# Side-chain replacements in a minibinder against YjhB

The target was the NUDIX-family ADP-ribose pyrophosphatase YjhB from Novosphingobium.

Target sequence: MRLAWLRRFRATVYGCRIIALDEDGRVLLLRQTYGRDCWLAPGGGMRSGEDALETSRRELAEETNCTLVDARLVEELVEDYHGLKNVVQVVVGRVQGAAVADRREVREVAWFDRDALPDALGSMIHEGLERWIATWESGGG

Starting binder: GSPSSPSSESRAFIRFMIRKIEYRLKPVRALIKRVEELMEELEKEGGKNKELEEEIKEVLEMILSTLKEIVEILAIILLNLER

In silico complex, binder last:
């Protein structure tokens, strides 16, 4: 009860997490030039007036220089860290173009098989990845 | 639009990176306030409560980690500033 009192939400941030797929169903991950040295799904914070799809298309293009197509919002995750509410919009889509690290914000981009994700993964995608892709595939019908 | 120019492209990159900072700054004020509330609760319990002490440490570490990233992003912006 006392801890529930302390879990008052003081701030909410909205962002997107992009599950960007190639033709073989591999997932695009990136490493930033700053922060922890780990692999991350592309993504970022939502701008005022943008929805999750607009944000995801913009962030993927800015981070990797490729285009997100057939994009769909598949899930909304709520992550609670000490009274901070982080609302993550999970978007799945397909990539057109070659993903390229810009070397300013993004150090490296790489494609990973879904069953061989890297150990140093900073985005929490292991548990939901297959569910999100399945939702994306069925949402076209 | 207009054809892209070095200063137009640089402004777009800087604006993009500033949004990365804004995303990280939004929660920082709230987390600081959370620490103040936890410290106040700890004092009510005589300055000893292992659960409160651990949560205070975790929130401070989250703030610190976030601020370190902001400083690194600012350095990137400065290196890419054309002026």
């Amino acid at each position: 009860m006392r801890l529930a009192w302390l879990r008052r939400f003081r701030a909410t941030v909205y962002g997107c997490r992009i599950i960007a797929l190639d033709e073989d169903g591999r997932v695009l991950l990136l490493r930033q030039t700053y922060g922890r040295d780990c692999w991350l799904a592309p993504g970022g914070g939502m701008r005022s007036g943008e929805d999750a799809l607009e944000t995801s298309r913009r962030e993927l293009a800015e981070e990797t220089n490729c285009t997100l197509v057939d994009a769909r919002l598949v899930e909304e995750l709520v992550e609670d860290y000490h009274g901070l509410k982080n609302v993550v919009q999970v978007v799945v889509g397909r990539v057109q173009g070659a993903a390229v690290a810009d070397r300013r914000e993004v150090r490296e981009v790489a494609w990973f098989d879904r069953d061989a994700l890297p150990d140093a993964l900073g985005s929490m995608i292991h548990e939901g990845l297959e569910r999100w892709i399945a939702t994306w595939e069925s949402g076209g019908g | 639009g207009s054809p892209s120019s070095p200063s137009s492209e640089s402004r777009a990159f800087i604006r993009f990176m500033i949004r990365k900072i804004e995303y990280r700054l939004k929660p920082v004020r709230a987390l600081i306030k959370r620490v103040e509330e936890l410290m106040e609760e700890l004092e009510k319990e005589g300055g000893k409560n292992k659960e409160l002490e651990e949560e205070i440490k975790e929130v401070l570490e989250m703030i610190l980690s976030t601020l370190k990233e902001i400083v690194e992003i600012l350095a990137i912006i400065l290196l890419n500033l054309e002026r």

All structures and binding effects described here were predicted by computation, and none is an experimental finding.

(1) The first mutant was E9R/R34K/E72L. In the starting binder, E9 formed a salt bridge with target R104, R34 lay against target L6 and H82, and E72 against target Y34. R34 and E72 also hydrogen-bonded to the target backbone, at L6 and G35 respectively. Predicted affinity was far lower, and no reliable binding pose emerged. Charge repulsion at R104 and lost hydrogen bonds may both have contributed.

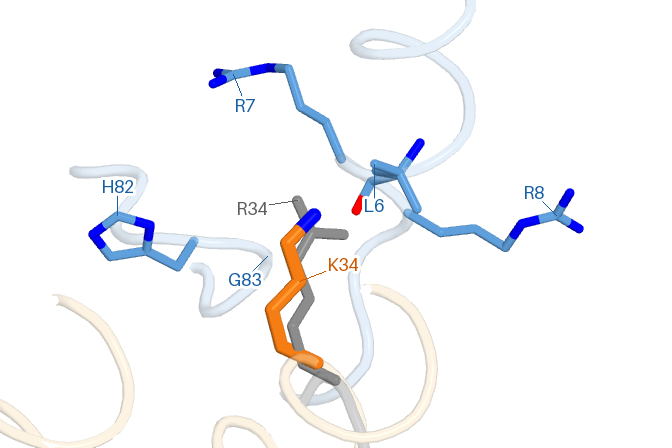
R34K overlaid on the earlier pose near target L6 and H82, with the old side chain gray, the new one orange and target residues blue. Throughout, dashed lines are the polar contacts of just the one model drawn; the text counts only contacts that most of the models share.

(2) In A30D/E41D, the original A30 grazed target R10 and A11, while E41 made a salt bridge with target R2. The mutant ranked worse than the incumbent, still the starting design. Its placement was uncertain, but the shorter D41 may have fallen short of R2, and D30 may have been poorly solvated.

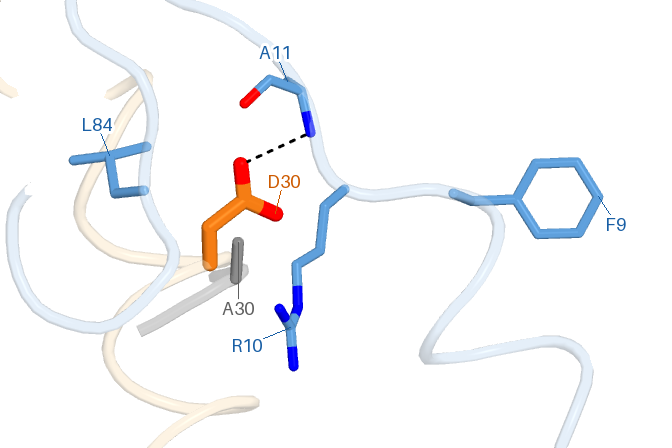
A30D with target F9, R10, A11 and L84.

(3) E55P/E58R replaced two glutamates of the second helix that rested on target H82. The pair was predicted to be tolerated, with essentially no change in rank, and was not kept. Both new residues still met H82, suggesting that this contact did not require acidic side chains.

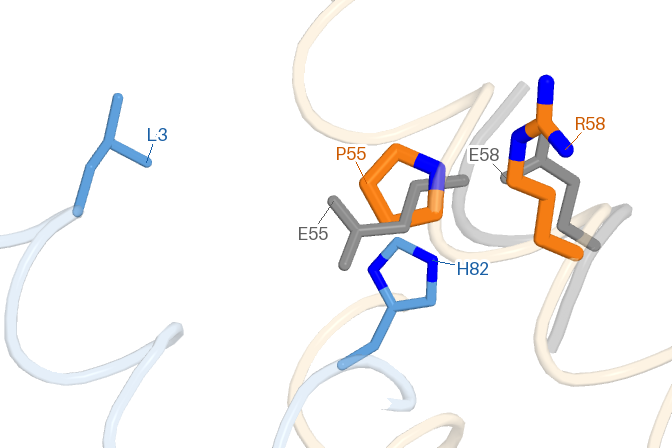
E55P/E58R with target L3 and H82.

(4) E9F/P27R/L38K altered the partner of target R104, a proline lying on target V13 and L84, and a leucine at the fringe of target L6. The combination was predicted to be severely damaging. No dependable complex was modelled. Plausible costs were the lost salt bridge and the positive charges introduced beside nonpolar target residues.

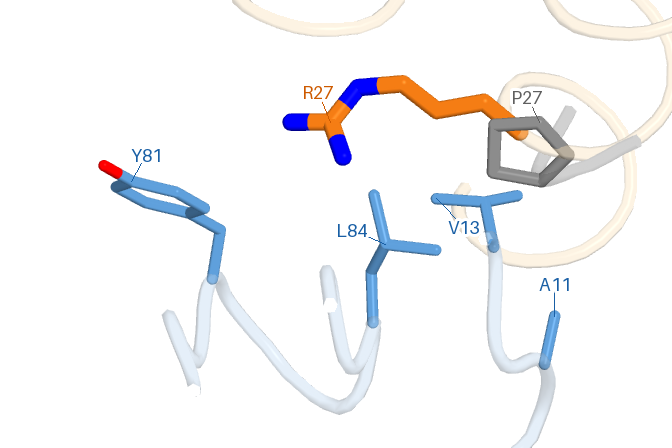
P27R superimposed on the earlier pose, with target A11, V13, Y81 and L84.

(5) Next came R19P/R24F/K33I. R19 paired with target E62 while lying near the like-charged R47 and R58, R24 brushed target Y34, and K33 had no persistent partner. This mutant ranked far worse and could not be placed with confidence. Proline lacks a backbone NH and may have disrupted the first helix, although its effect was not isolated.

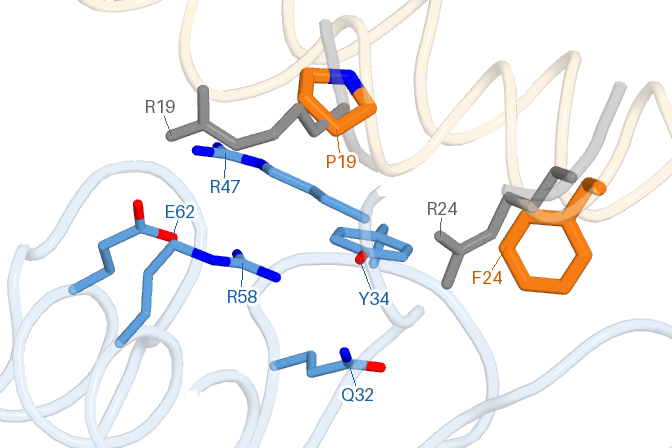
R19P/R24F with target Y34, R47, R58 and E62.

(6) F13R/M62R replaced the phenylalanine against target R104 and the methionine against target Y81. Predicted affinity fell steeply, and the pose was unresolved. Both nonpolar contacts had been exchanged for charged groups, with binder R13 potentially repelled by R104.

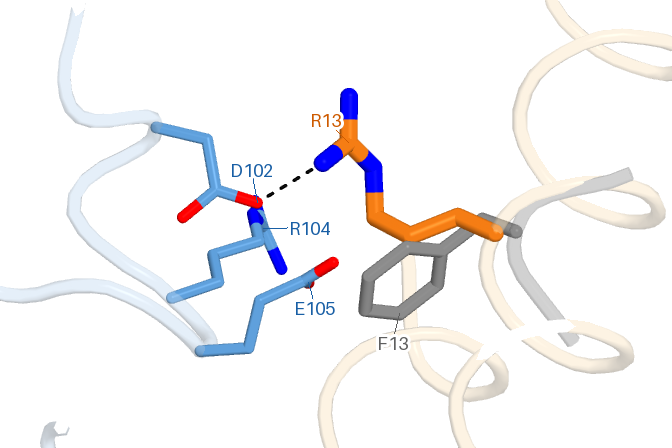
F13R with target D102, R104 and E105.

(7) In F16M/E69K/E72L, F16 had lain against target E62 and E105, E69 against target G35, and E72 against target Y34 and the G35 backbone. The replacements were predicted to be highly damaging and left no credible pose. As in mutant 1, L72 could not supply the side-chain hydrogen bond to G35, one possible cause among several.

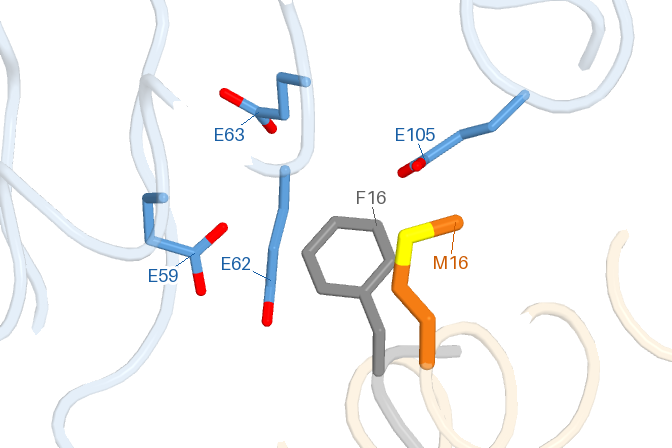
F16M with target E59, E62, E63 and E105.

(8) E9R/E45L changed the glutamates that formed salt bridges with target R104 and R2, respectively. The mutant ranked worse than the incumbent. Although its geometry was uncertain, the result was consistent with these target arginines favoring acidic partners at positions 9 and 45.

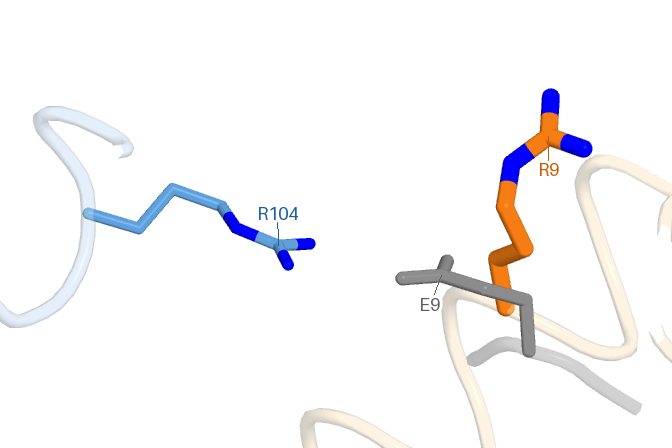
E9R with target R104.

(9) R19G/Y23E replaced the arginine paired with target E62 and the tyrosine resting on target V13 and G45. Predicted affinity was much lower, with no well-defined complex. Glycine tends to destabilize helices, and glutamate was probably a poor substitute for an aromatic ring on this uncharged surface.

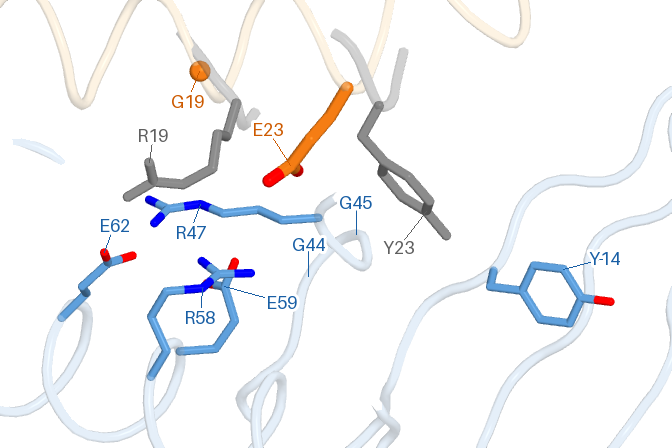
R19G/Y23E with target Y14, G45, R47 and E62.

(10) K20N/R34S involved a lysine that bridged to target E59, E63 and E105 and hydrogen-bonded to the G43 backbone, along with the arginine beside target L6 and H82. The mutant ranked far below the incumbent and had no trustworthy pose. Asparagine probably lacked both the reach and the charge to engage the acidic cluster, while serine offered little packing surface.

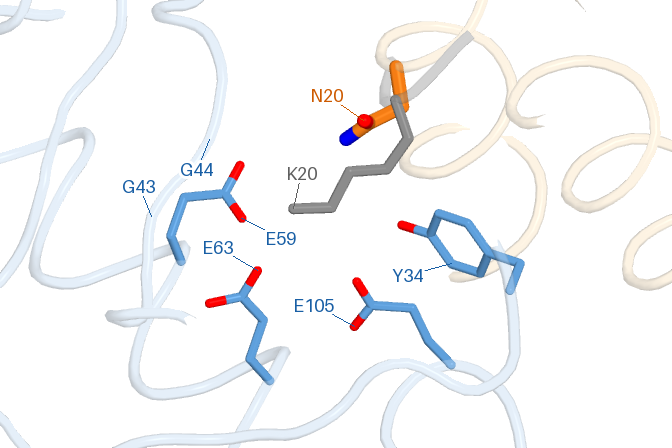
K20N overlaid on the earlier pose, with target G43, E59, E63 and E105.

(11) F13E/Y23L exchanged the aromatic residues that contacted target R104 and target V13 and G45, respectively. It was predicted to be strongly damaging, and no binding mode was established. Neither a complementary charge at 13 nor a hydrophobic residue at 23 sufficed in this pairing, suggesting that at least one of the rings mattered.

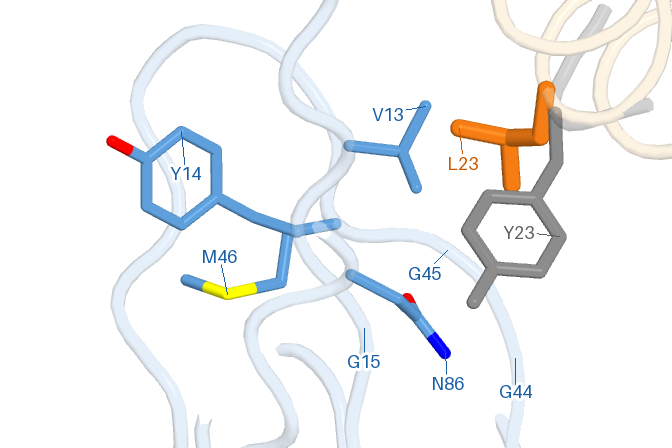
Y23L superimposed on the earlier pose, with target V13, Y14 and G45.

(12) In M17Y/P27M/E72T, M17 had touched target E105, P27 target V13 and L84, and E72 target Y34 and G35. Predicted affinity dropped sharply. Without a reliable pose the cause remained open, though tyrosine may have crowded position 17 and threonine may have been too short to reach the G35 backbone.

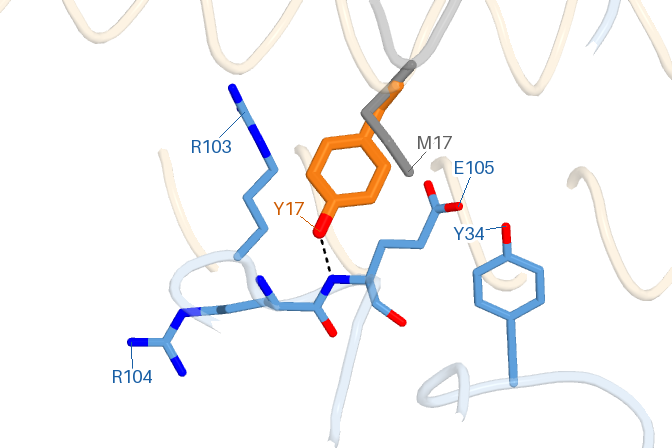
M17Y with target Y34, R103, R104 and E105.

(13) F13Q/K20H/I76S altered the residues facing target R104, the acidic cluster and target Y34, respectively. This mutant ranked far worse, with its position on the target undetermined. Histidine is short and mostly neutral, so it probably could not sustain the salt bridges of K20. The other replacements gave up nonpolar surface.

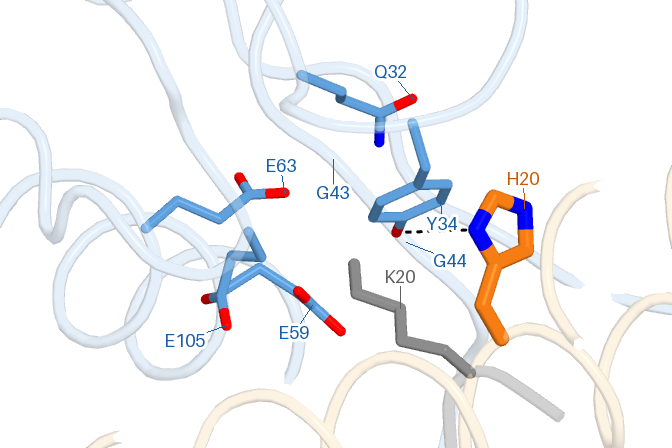
K20H with target G43, E59, E63 and E105.

(14) F16R/P27M/N80A replaced the ring against target E62 and E105, the proline on target V13 and L84, and an asparagine in marginal contact with target R104. It was predicted to be advantageous and became the incumbent. R16 formed salt bridges with target E62, D102 and E105, M27 lay on L84, and A80 had no lasting contact. Binder K20 lost its hydrogen bond to G43. Charge complementarity at 16 was a likely benefit, though not isolated. P27M had also appeared in mutant 12, so its presence alone did not decide the outcome.

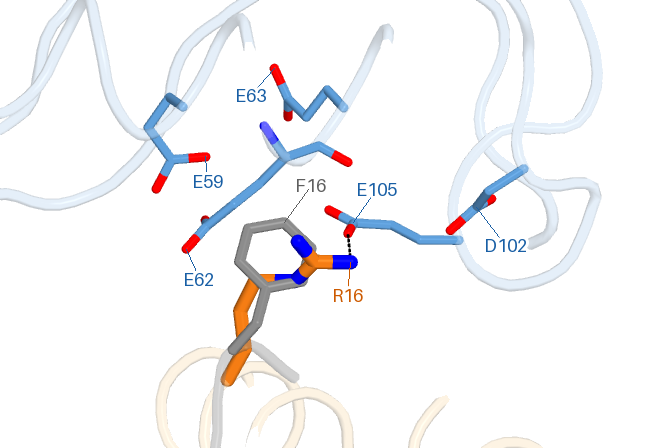
F16R with target E59, E62, D102 and E105.

(15) R19V/E69K was made on this new background, where R19 lay close to target R47 and E69 touched target G35. Predicted affinity was lower. V19 made only glancing contact with R47, and K69 remained against G35. The contacts did not explain the decline, since a like-charge pairing had been removed, but valine's weak helix propensity may have contributed.

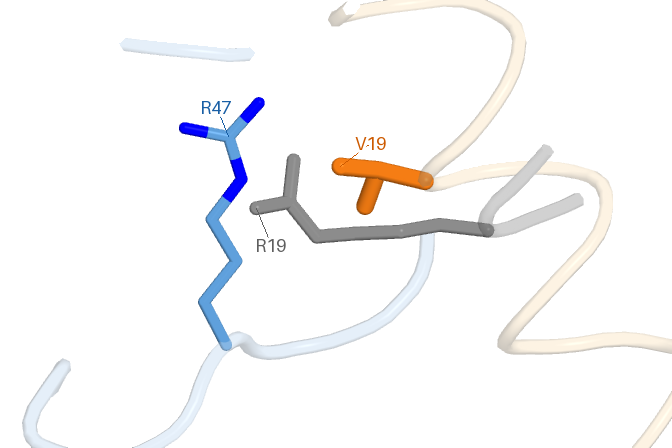
R19V with target R47.

(16) In R34I/M62F/I73L, the incumbent's R34 touched target H82, M62 target Y81 and H82, and I73 target Y34. The mutant ranked better and was carried forward. I34 packed against target F9, H82, G83 and L84, while F62 retained Y81 and L73 retained Y34. Binder E37 also gained a hydrogen bond to the F9 backbone. The largely nonpolar surroundings of position 34 may have suited isoleucine better than the arginine, lysine or serine tried earlier, although the three replacements shared the credit.

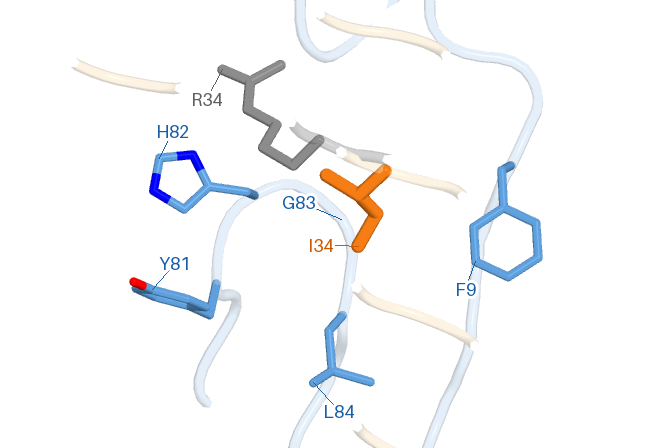
R34I with target F9, H82, G83 and L84.

(17) K26F/E55F replaced a lysine lying on target V13 and a glutamate that now paired with target R7 and hydrogen-bonded to H82. Predicted affinity was higher, and this mutant became the incumbent. F26 covered target A11 and V13, and F55 nestled among target R2, W5, L6 and G83. Binder Y23 gained a hydrogen bond to the Y14 backbone. Burial of nonpolar surface by one or both rings apparently outweighed the lost polar interactions.

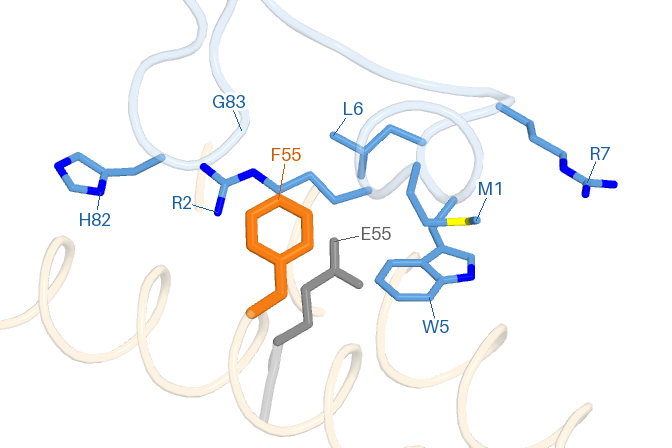
E55F with target R2, W5, L6 and G83.

(18) E41R/L52F/L73M changed two residues that contacted target W5 and the leucine on target Y34. It ranked worse and was not retained. R41 stayed on W5, F52 met target L6 instead, and M73 stayed on Y34. Farther away, binder R16 lost its salt bridges to target E59 and E62 but gained one to D102. Added positive charge near the target's arginine-rich N terminus may have been unfavorable, but the contacts gave no clear explanation.

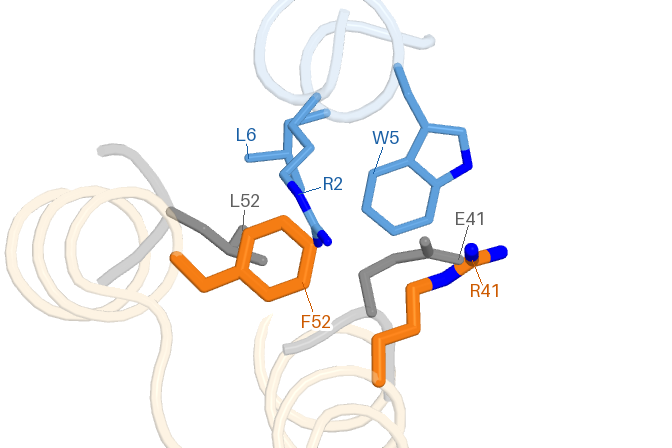
E41R/L52F with target R2, W5 and L6.

(19) R16H/F55L/L73K replaced the arginine bridging target E59, E62 and E105, the ring among target R2, W5, L6 and G83, and the leucine on target Y34. The mutant was predicted to be very damaging. H16 made hydrogen bonds to E62 and E105 in place of salt bridges, L55 reached only L6, and K73 lay against Y34 and hydrogen-bonded to it. Weaker charge pairing and reduced packing were the likely causes.

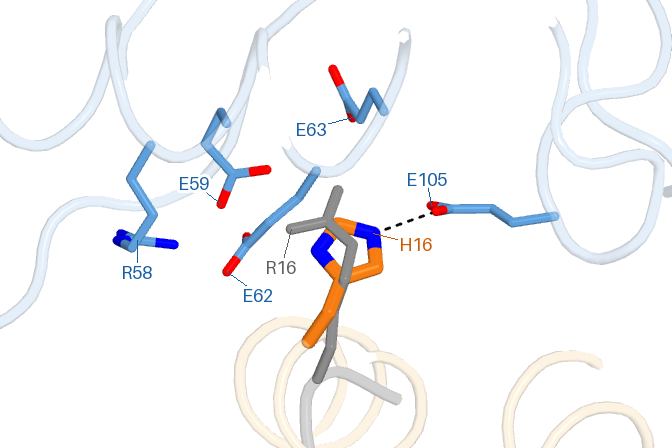
R16H with target E59, E62 and E105.

The best design overall was mutant 17, which carried F16R/K26F/P27M/R34I/E55F/M62F/I73L/N80A. It ranked far better than the starting binder, and its interface was predicted with confidence.

Final binder: GSPSSPSSESRAFIRRMIRKIEYRLFMVRALIKIVEELMEELEKEGGKNKELEEFIKEVLEFILSTLKEIVELLAIILLALER

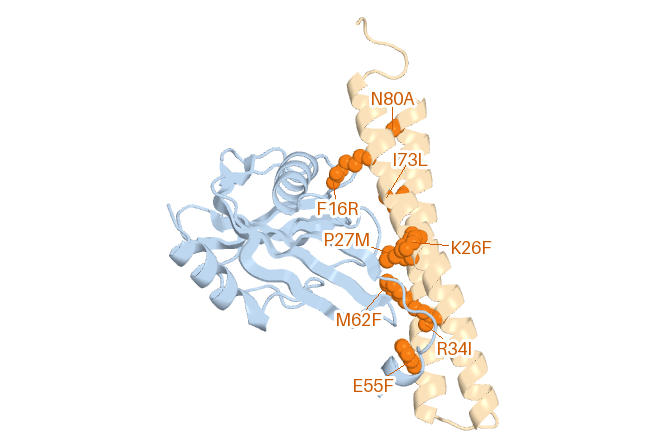
The final complex, with the target pale blue, the binder pale orange and side chains that differ from the start as orange spheres.

The predictions favored long, positively charged side chains at binder positions 16 and 20, facing the target's acidic cluster around E59, E62 and E105. Along the rest of the interface they mostly favored aromatic or aliphatic residues: Y23, F26 and M27 around target V13, I34 against target L6, G83 and L84, and F55 against the target's N-terminal residues. Binder F62 on target Y81, and L73 and I76 on target Y34, extended this packing. Binder E9 and F13 beside target R104 were worth preserving, as was E72 at the target G35 backbone.

The predictions argued against shorter or neutral residues at 16 and 20, loss of the rings at 13, 23 and 55, and new charges at the packing positions 27, 62 and 73. Positive charge opposite target R104 and poor helix formers at 19 were also disfavored. Because every mutant combined replacements, these preferences were inferred from combinations and were not established for any single position.